Side-chain replacements in a nanobody against a RAMA domain-containing protein

The site on the RAMA domain-containing protein posed a mixed chemical problem: a binder had to cover exposed proline and phenylalanine rings in a loop while satisfying nearby backbone groups, acidic side chains and strand edges. All structures and binding changes described here were computed, and none was verified experimentally.

Target sequence: MTRTIRVDDEVFAKLQSLAEPFVDTPNSTLRKLLGLDRPASGAGSSALGPLLADGRLSVGQRLVWRRRNLNQVHYVTVMADGGLCLEDGSVHTTPSAAATALAGNQQNGWKAFATEDGTPLGDLR

Starting nanobody: DVQLVESGGGLVQPGGSLRLSCAASGRTVSTLDMGWFRQAPGKEREFIGAINWIGNKAYYALSEKGRFTISRDNSKNTLYLQMNSLRPEDTAVYYCAAGDPTKGGIRSVDYWGQGTLVTVSS

Computed backbone of the complex, before any changes:
């Protein structure tokens, strides 16, 4: 269940100036400003956030999933909030959600994706 | 209800520069996040970078290593991609992308352009 509030144009413009493109909404921006993006909830926090914070991953980094049995290679990009951007422009908040979307069935994204030099994403945890 | 039209693609020599434009039209274009993707022959489309509605925050995929710059001119509803030090590996169809940050559900690109071809050939 969500609620709606009315904001004036100045408030809306400020929220948009603080938002990361393609990853933030007005609500996610407000949650960050109000200190509501706590790791304990899991909701609203990125699974890759800690890796970005300590430099084990970088914003804009490509990750690769080589599916040799299907002769497929997928590349995804780490977005500013730690989400993964797929080739269709969708941004998924966890590696497993991204891998599941690519495969069309349940996948473990921590095992599926690796850095371009071959380090499995799960080994960076 | 939103249309994105890329222009400025063409043939360029390695080491050269090119500026792509994306004209946006339609309702609420001034509130959209915008970005660029490209698709090289035989590869999946890949993210290049994005810029927020106001134009004060941009970020880029690392593969470009500072050669590309995204900007926007909201008085013209136009997004730009400045590409410098071009290489044959940059040969691709370049797509303008836009997303409405107020939509619920999975965060995604909501609007795509038709693409403009850039060929880098010695």
């Amino acid at each position: 269940m969500t609620r709606t509030i009315r904001v004036d144009d100045e408030v809306f413009a400020k929220l948009q100036s603080l938002a990361e493109p393609f990853v933030d909404t007005p609500n996610s921006t407000l949650r960050k400003l109000l200190g509501l993006d706590r790791p304990a909830s899991g909701a609203g926090s990125s699974a890759l956030g800690p890796l970005l914070a300590d430099g084990r991953l970088s914003v804009g980094q490509r990750l690769v999933w080589r599916r040799r049995n299907l002769n497929q290679v997928h590349y995804v990009t780490v977005m500013a909030d730690g989400g993964l951007c797929l080739e269709d422009g969708s941004v998924h908040t966890t590696p497993s959600a991204a891998a599941t979307a690519l495969a069309g069935n349940q996948q473990n994204g921590w095992k599926a994706f690796a850095t371009e030099d071959g380090t499995p994403l799960g080994d960076l945890r | 209800d939103v249309q994105l039209v890329e222009s400025g693609g063409g043939l360029v020599q390695p080491g050269g520069s090119l500026r792509l434009s994306c004209a946006a039209s339609g309702r609420t274009v001034s509130t959209l996040d915008m970005g660029w993707f490209r698709q090289a022959p035989g590869k999946e489309r890949e993210f290049i970078g994005a810029i927020n509605w106001i134009g004060n925050k941009a970020y880029y995929a690392l593969s470009e290593k500072g050669r590309f710059t995204i900007s926007r001119d909201n008085s013209k509803n136009t997004l730009y991609l400045q590409m410098n030090s071009l290489r044959p590996e940059d040969t691709a169809v370049y797509y303008c992308a836009a997303g409405d940050p107020t939509k619920g559900g999975i965060r995604s690109v909501d609007y795509w352009g038709q693409g403009t071809l850039v060929t880098v050939s010695s």

Numbering ran sequentially along each chain, without an antibody scheme. Every replacement was made in the nanobody, on the best design so far, called the baseline.

1. Trp53 to Arg, Lys57 to Ser and Ser108 to Asn were combined. On the target, Trp53 had touched Gln16, Lys57 had contacted Leu18 and paired with Glu20, and Ser108 had met Ser90. Predicted binding was greatly reduced. No reliable pose emerged; loss of the lysine's salt bridge may have contributed.

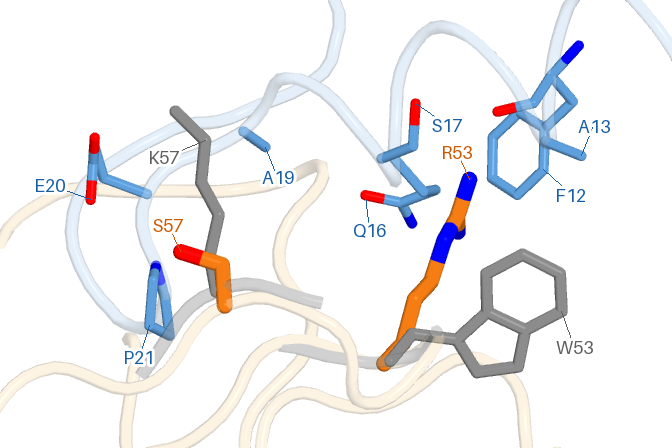
Lys57 to Ser and Trp53 to Arg, overlaid on the baseline pose near target Gln16 and Glu20, with old side chains gray, new ones orange and target residues blue. Here and below, any dashes link polar atoms that lie close in one sampled model; only those that persist from model to model count as bonds in the text.

2. Pro101 to Asp altered a CDR3 residue that had grazed target Gln16 and Asp24 through Pro26. The variant scored far below the baseline. It could not be placed confidently, perhaps because the loop lost rigidity or target Asp24 repelled the new carboxylate.

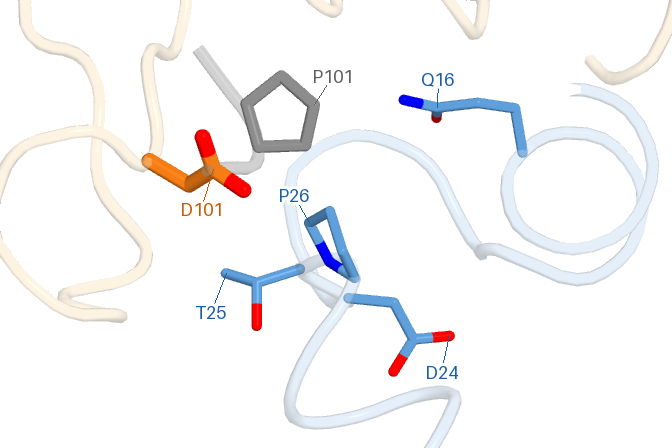
Pro101 to Asp beside target Asp24, Thr25 and Pro26.

3. This variant carried Asp33 to Ser, Ala98 to Val and Ile106 to Asn. Asp33 in CDR1 had lain against target Pro21 and Phe22, hydrogen bonding to the latter's backbone; Ala98 had brushed Phe22, and Ile106 the target's Ser90 to His92 strand. It was predicted to bind worse. Ser33 kept only the Phe22 packing, Val98 stayed marginal and Asn106 made no lasting contact. The missing hydrogen bond was one plausible cause.

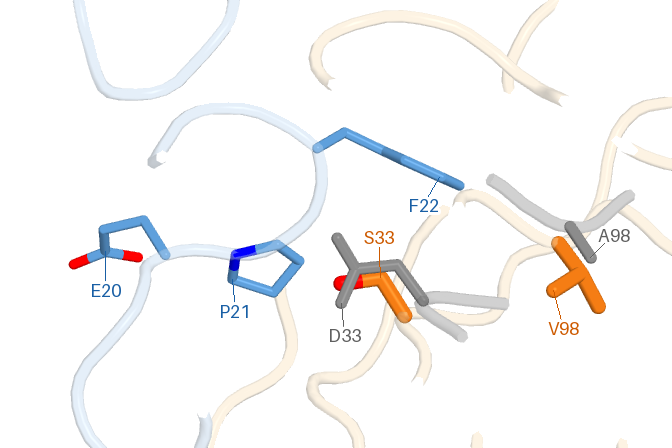
Asp33 to Ser and Ala98 to Val near target Pro21 and Phe22.

4. Trp53 to Glu and Ile54 to Asn in CDR2 accompanied Ile106 to Arg in CDR3. The old residues had touched target Gln16, Ser17 and, faintly, the Val91 strand, respectively. Predicted binding was improved, and all three entered the baseline. Glu53 hydrogen bonded to Gln16, Arg106 to the Val91 backbone and binder Asn52 to the target's Ala19 backbone, while Asn54 made little contact. Polar groups may have suited these polar surfaces better, although no replacement was isolated.

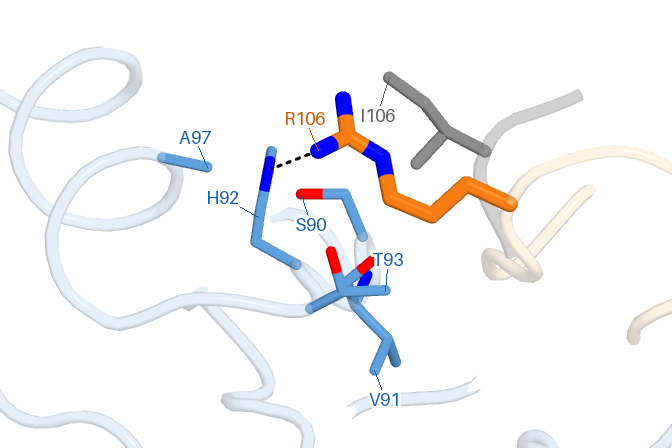
Ile106 to Arg beside target Ser90, Val91 and His92.

5. Asn54 to Ser, Tyr59 to Trp and Thr102 to Trp came together. Tyr59 had hydrogen bonded to target Pro21 and rested against Val59, Met79 and Ala80 of the target; the other two had made only glancing contacts. The set was computed to be highly unfavorable. Two bulky indoles may have crowded the interface, but no dependable structure showed this.

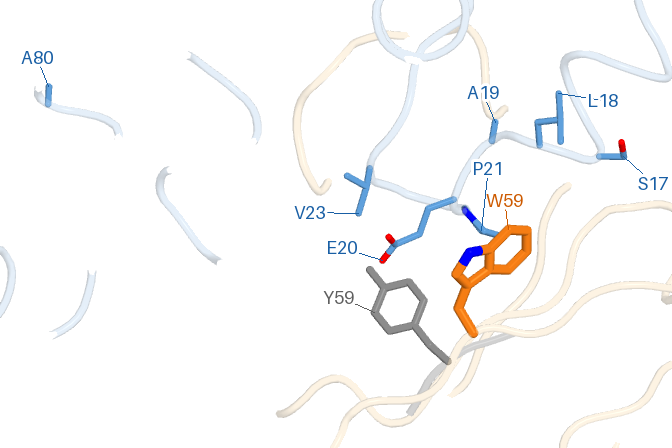
Tyr59 to Trp near target Glu20, Pro21 and Ala80.

6. Asp33 to Gln, Lys57 to Ser and Arg106 to Thr replaced residues hydrogen bonded to the target backbone at Phe22, Leu18 and Val91, respectively. The variant was predicted to bind much worse. Its pose was uncertain, possibly because several polar anchors changed at once.

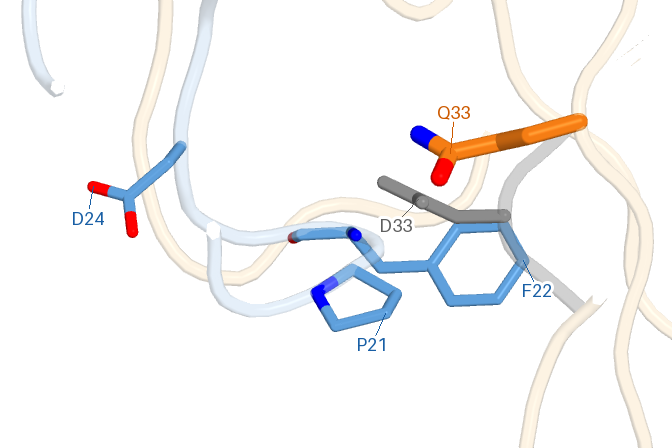
Asp33 to Gln near target Pro21, Phe22 and Asp24.

7. Asn52 to Leu exchanged a CDR2 amide that had touched target Pro21 and bonded to the backbone of Gln16 and Ala19. Predicted binding was sharply reduced. No trustworthy pose remained. Leucine is similar in size but its side chain cannot hydrogen bond, which suggested that the amide mattered.

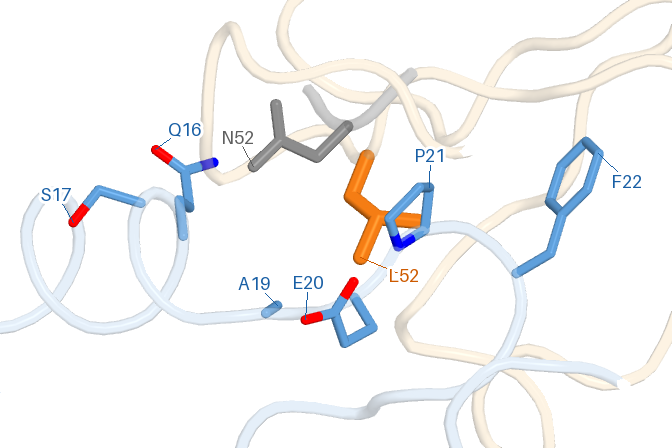
Asn52 to Leu, overlaid on the baseline pose near target Gln16, Ala19 and Pro21.

8. Gly99 to Met added a side chain where CDR3 had scarcely reached target Phe22. The replacement was predicted to stabilize the complex and was carried forward. Met99 packed against Phe22, as framework Phe37 and Phe47 now did too, and the Phe47 backbone bonded to target Arg62. The flexible, nonpolar methionine probably helped enclose the ring.

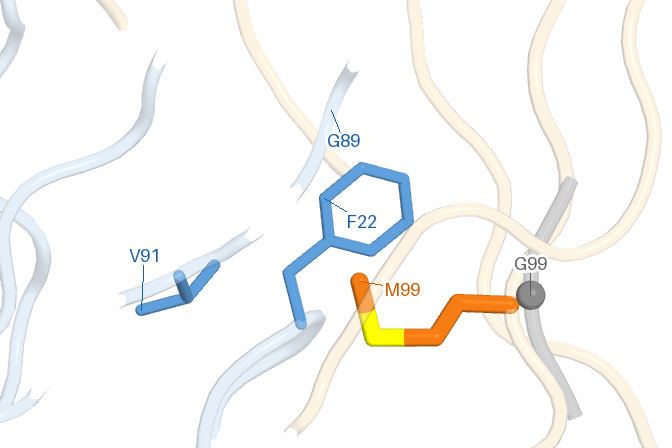
Gly99 to Met near target Phe22, Gly89 and Val91.

9. Gly35 to Trp enlarged a CDR1 position that had also grazed target Phe22. This variant scored far below the baseline. Trp35 reached target Met79, Cys85 and Val91, but binder Asp33 lost its hold on Pro21 and Phe22. The indole apparently gained its contacts by displacing more useful ones.

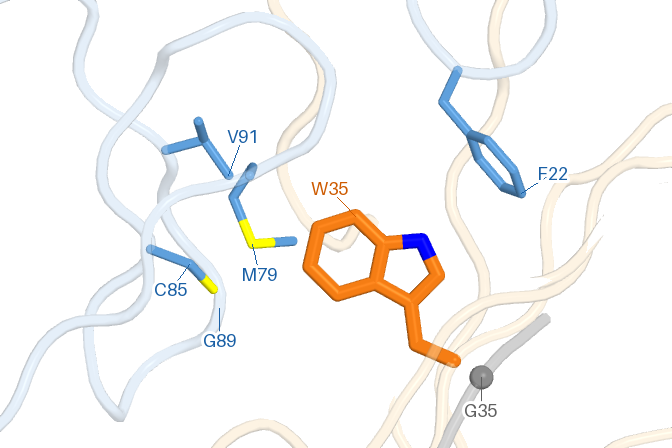
Gly35 to Trp among target Phe22, Met79, Cys85 and Val91.

10. Met99 to Ala shortened the side chain resting on target Phe22. Predicted binding was reduced. Ala99 still touched the ring, but the bond from binder Phe47 to target Arg62 disappeared. Like glycine, alanine probably covered too little of Phe22.

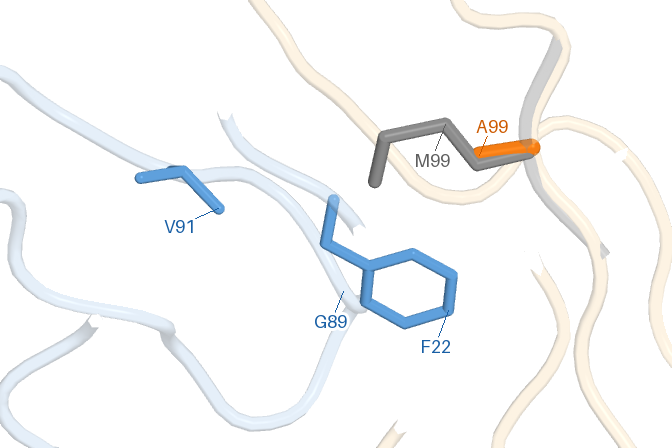
Met99 to Ala near target Phe22, Gly89 and Val91.

11. Ala50 to Gly removed a CDR2 methyl group seated against target Pro21 and Phe22. The change was predicted to destabilize the complex severely. No convincing pose was found; a cavity or a looser backbone could have been responsible.

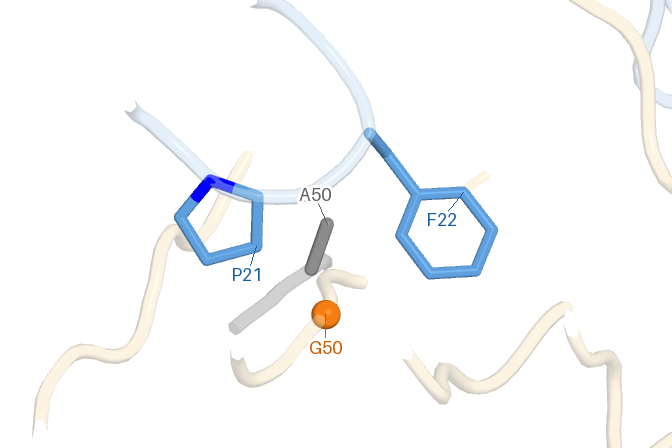
Ala50 to Gly beside target Pro21 and Phe22.

12. Asn56 to Tyr, Tyr59 to Asn and Ser108 to Pro were combined. Asn56 had bonded to the target's Ser17 backbone, Tyr59 had covered the patch around target Pro21 and Met79, and Ser108 had touched target Ser90. Predicted binding was essentially unchanged, and the baseline was kept. Tyr56 leaned on Ser17, Asn59 hydrogen bonded to target Glu20, and Pro108 added contact with target Asp88. Gains may have offset losses.

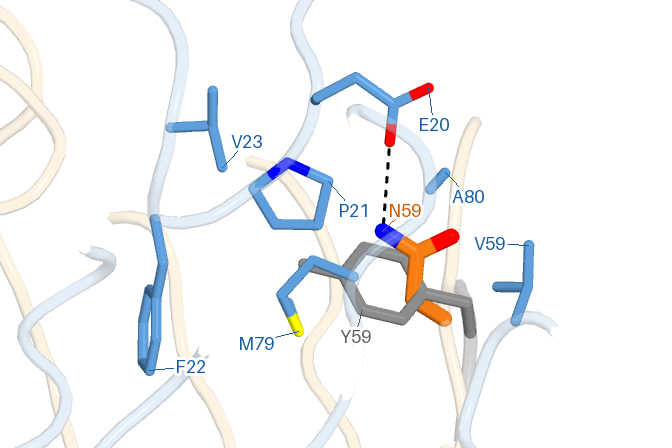
Tyr59 to Asn near target Glu20, Pro21 and Met79.

13. Asp33 to Lys, Arg106 to Gly and Ser108 to Thr were introduced together. On the target, Asp33 had bonded to Phe22, Arg106 by now to His92, and Ser108 had touched Ser90. The combination was computed to be strongly unfavorable. Its placement was unresolved; charge reversal at position 33 and loss of the arginine were both possible causes.

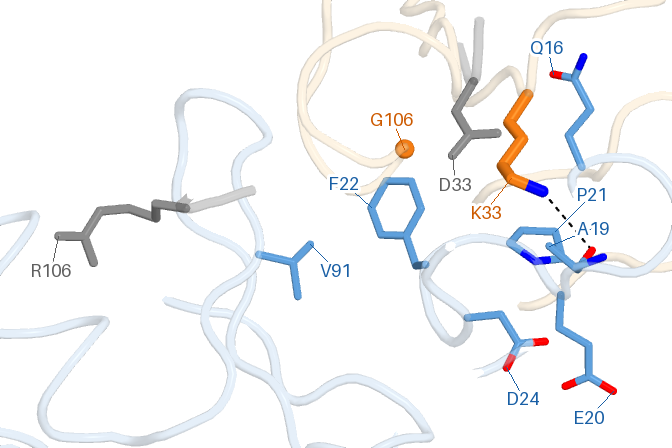
Asp33 to Lys and Arg106 to Gly with target Pro21, Phe22 and Val91.

14. Ala50 to Leu enlarged the residue facing target Pro21 and Phe22. The variant was predicted to bind far worse. Leu50 touched both rings, but binder Phe37 lost contact with Phe22, and new hydrogen bonds elsewhere did not compensate. Together with the glycine result, this implied a space fitted to a methyl group.

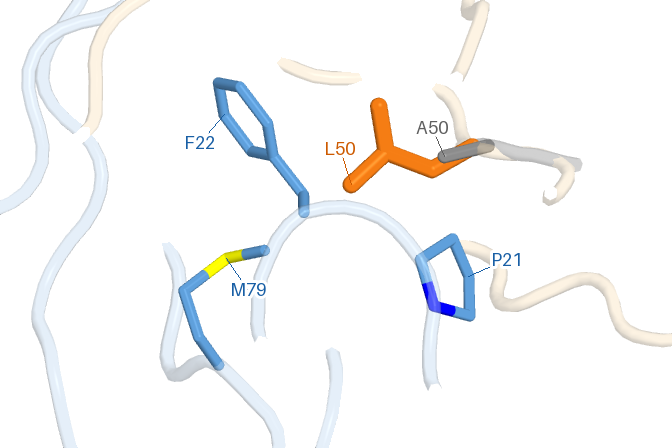
Ala50 to Leu near target Pro21, Phe22 and Met79.

15. Asn52 to Ile, Met99 to Leu and Arg106 to Met replaced partners of the target's Gln16 and Ala19 backbone, Phe22 and His92, respectively. Predicted binding was greatly reduced. No clear pose resulted. Loss of the Asn52 amide could have sufficed, as in variant 7, so Leu99 could not be judged.

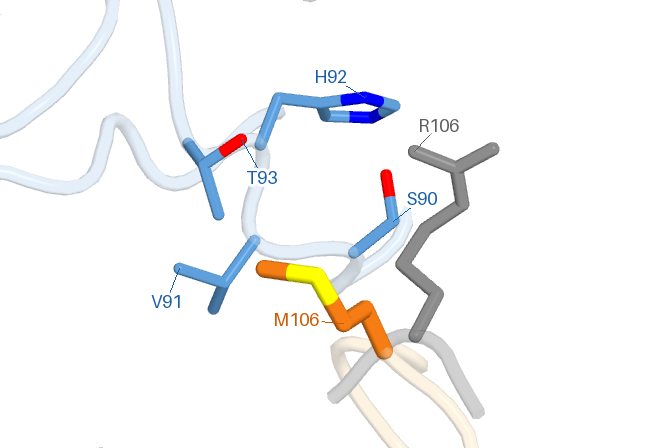
Arg106 to Met, overlaid on the baseline pose near target Val91 and His92.

16. Thr31 to Val swapped a hydroxyl for a methyl at a CDR1 position skimming target Gln16. The variant scored about level with the baseline and was not adopted. Val31 remained equally peripheral, which probably explained the tolerance.

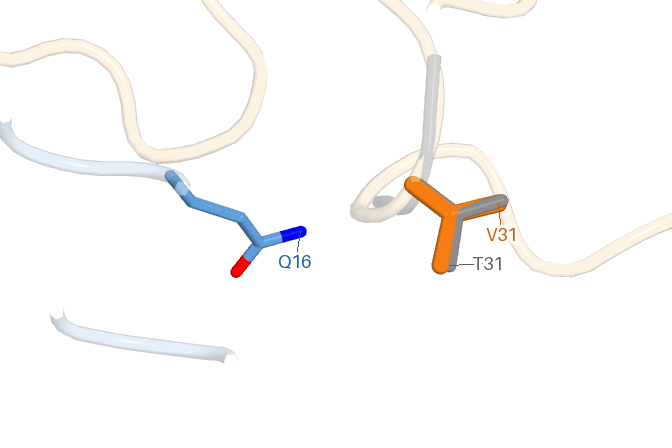
Thr31 to Val near target Gln16.

17. Val109 to Leu lengthened a CDR3 residue that had touched target Phe22 and Gly89 and shared a backbone hydrogen bond with Gly89. This was predicted to destabilize the complex greatly. Leu109 kept both packing contacts but lost the bond, and binder Phe37 left Phe22. The longer side chain may have pushed the backbones apart.

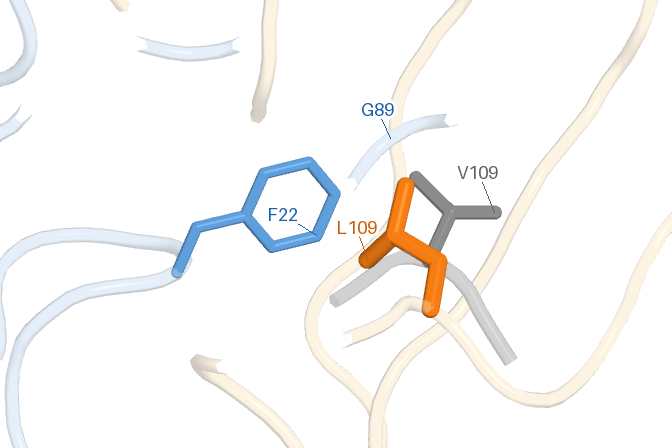
Val109 to Leu beside target Phe22 and Gly89.

The best design was variant 8, which carried Trp53 to Glu, Ile54 to Asn, Gly99 to Met and Ile106 to Arg. Its interface was modelled confidently, and it was predicted to bind far better than the starting nanobody.

Final sequence: DVQLVESGGGLVQPGGSLRLSCAASGRTVSTLDMGWFRQAPGKEREFIGAINENGNKAYYALSEKGRFTISRDNSKNTLYLQMNSLRPEDTAVYYCAAMDPTKGGRRSVDYWGQGTLVTVSS

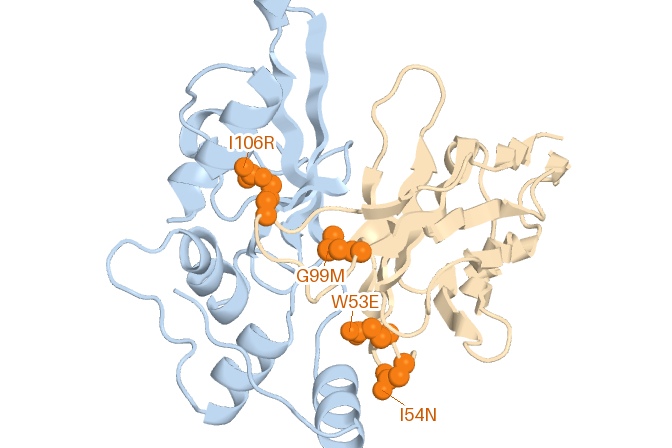
The final complex, with the target pale blue, the binder pale orange and the replaced side chains as orange spheres.

Overall, the predictions favored a closely fitted nonpolar enclosure for target Pro21 and Phe22, built from binder Phe37, Phe47, Ala50, Met99 and Val109. Size preferences were local: methionine outperformed glycine and alanine at position 99, whereas alanine outperformed both glycine and leucine at 50. Around this core, they favored hydrogen bonds to the target backbone, from the Asn52 amide, the Val109 main chain and probably Asp33. Polar residues at binder positions 53, 54 and 106 were favored as a group, and support for Lys57 likewise came only from combined replacements. The predictions argued against added bulk at 35, 50 or 109, a nonpolar residue at 52, and aspartate in place of Pro101.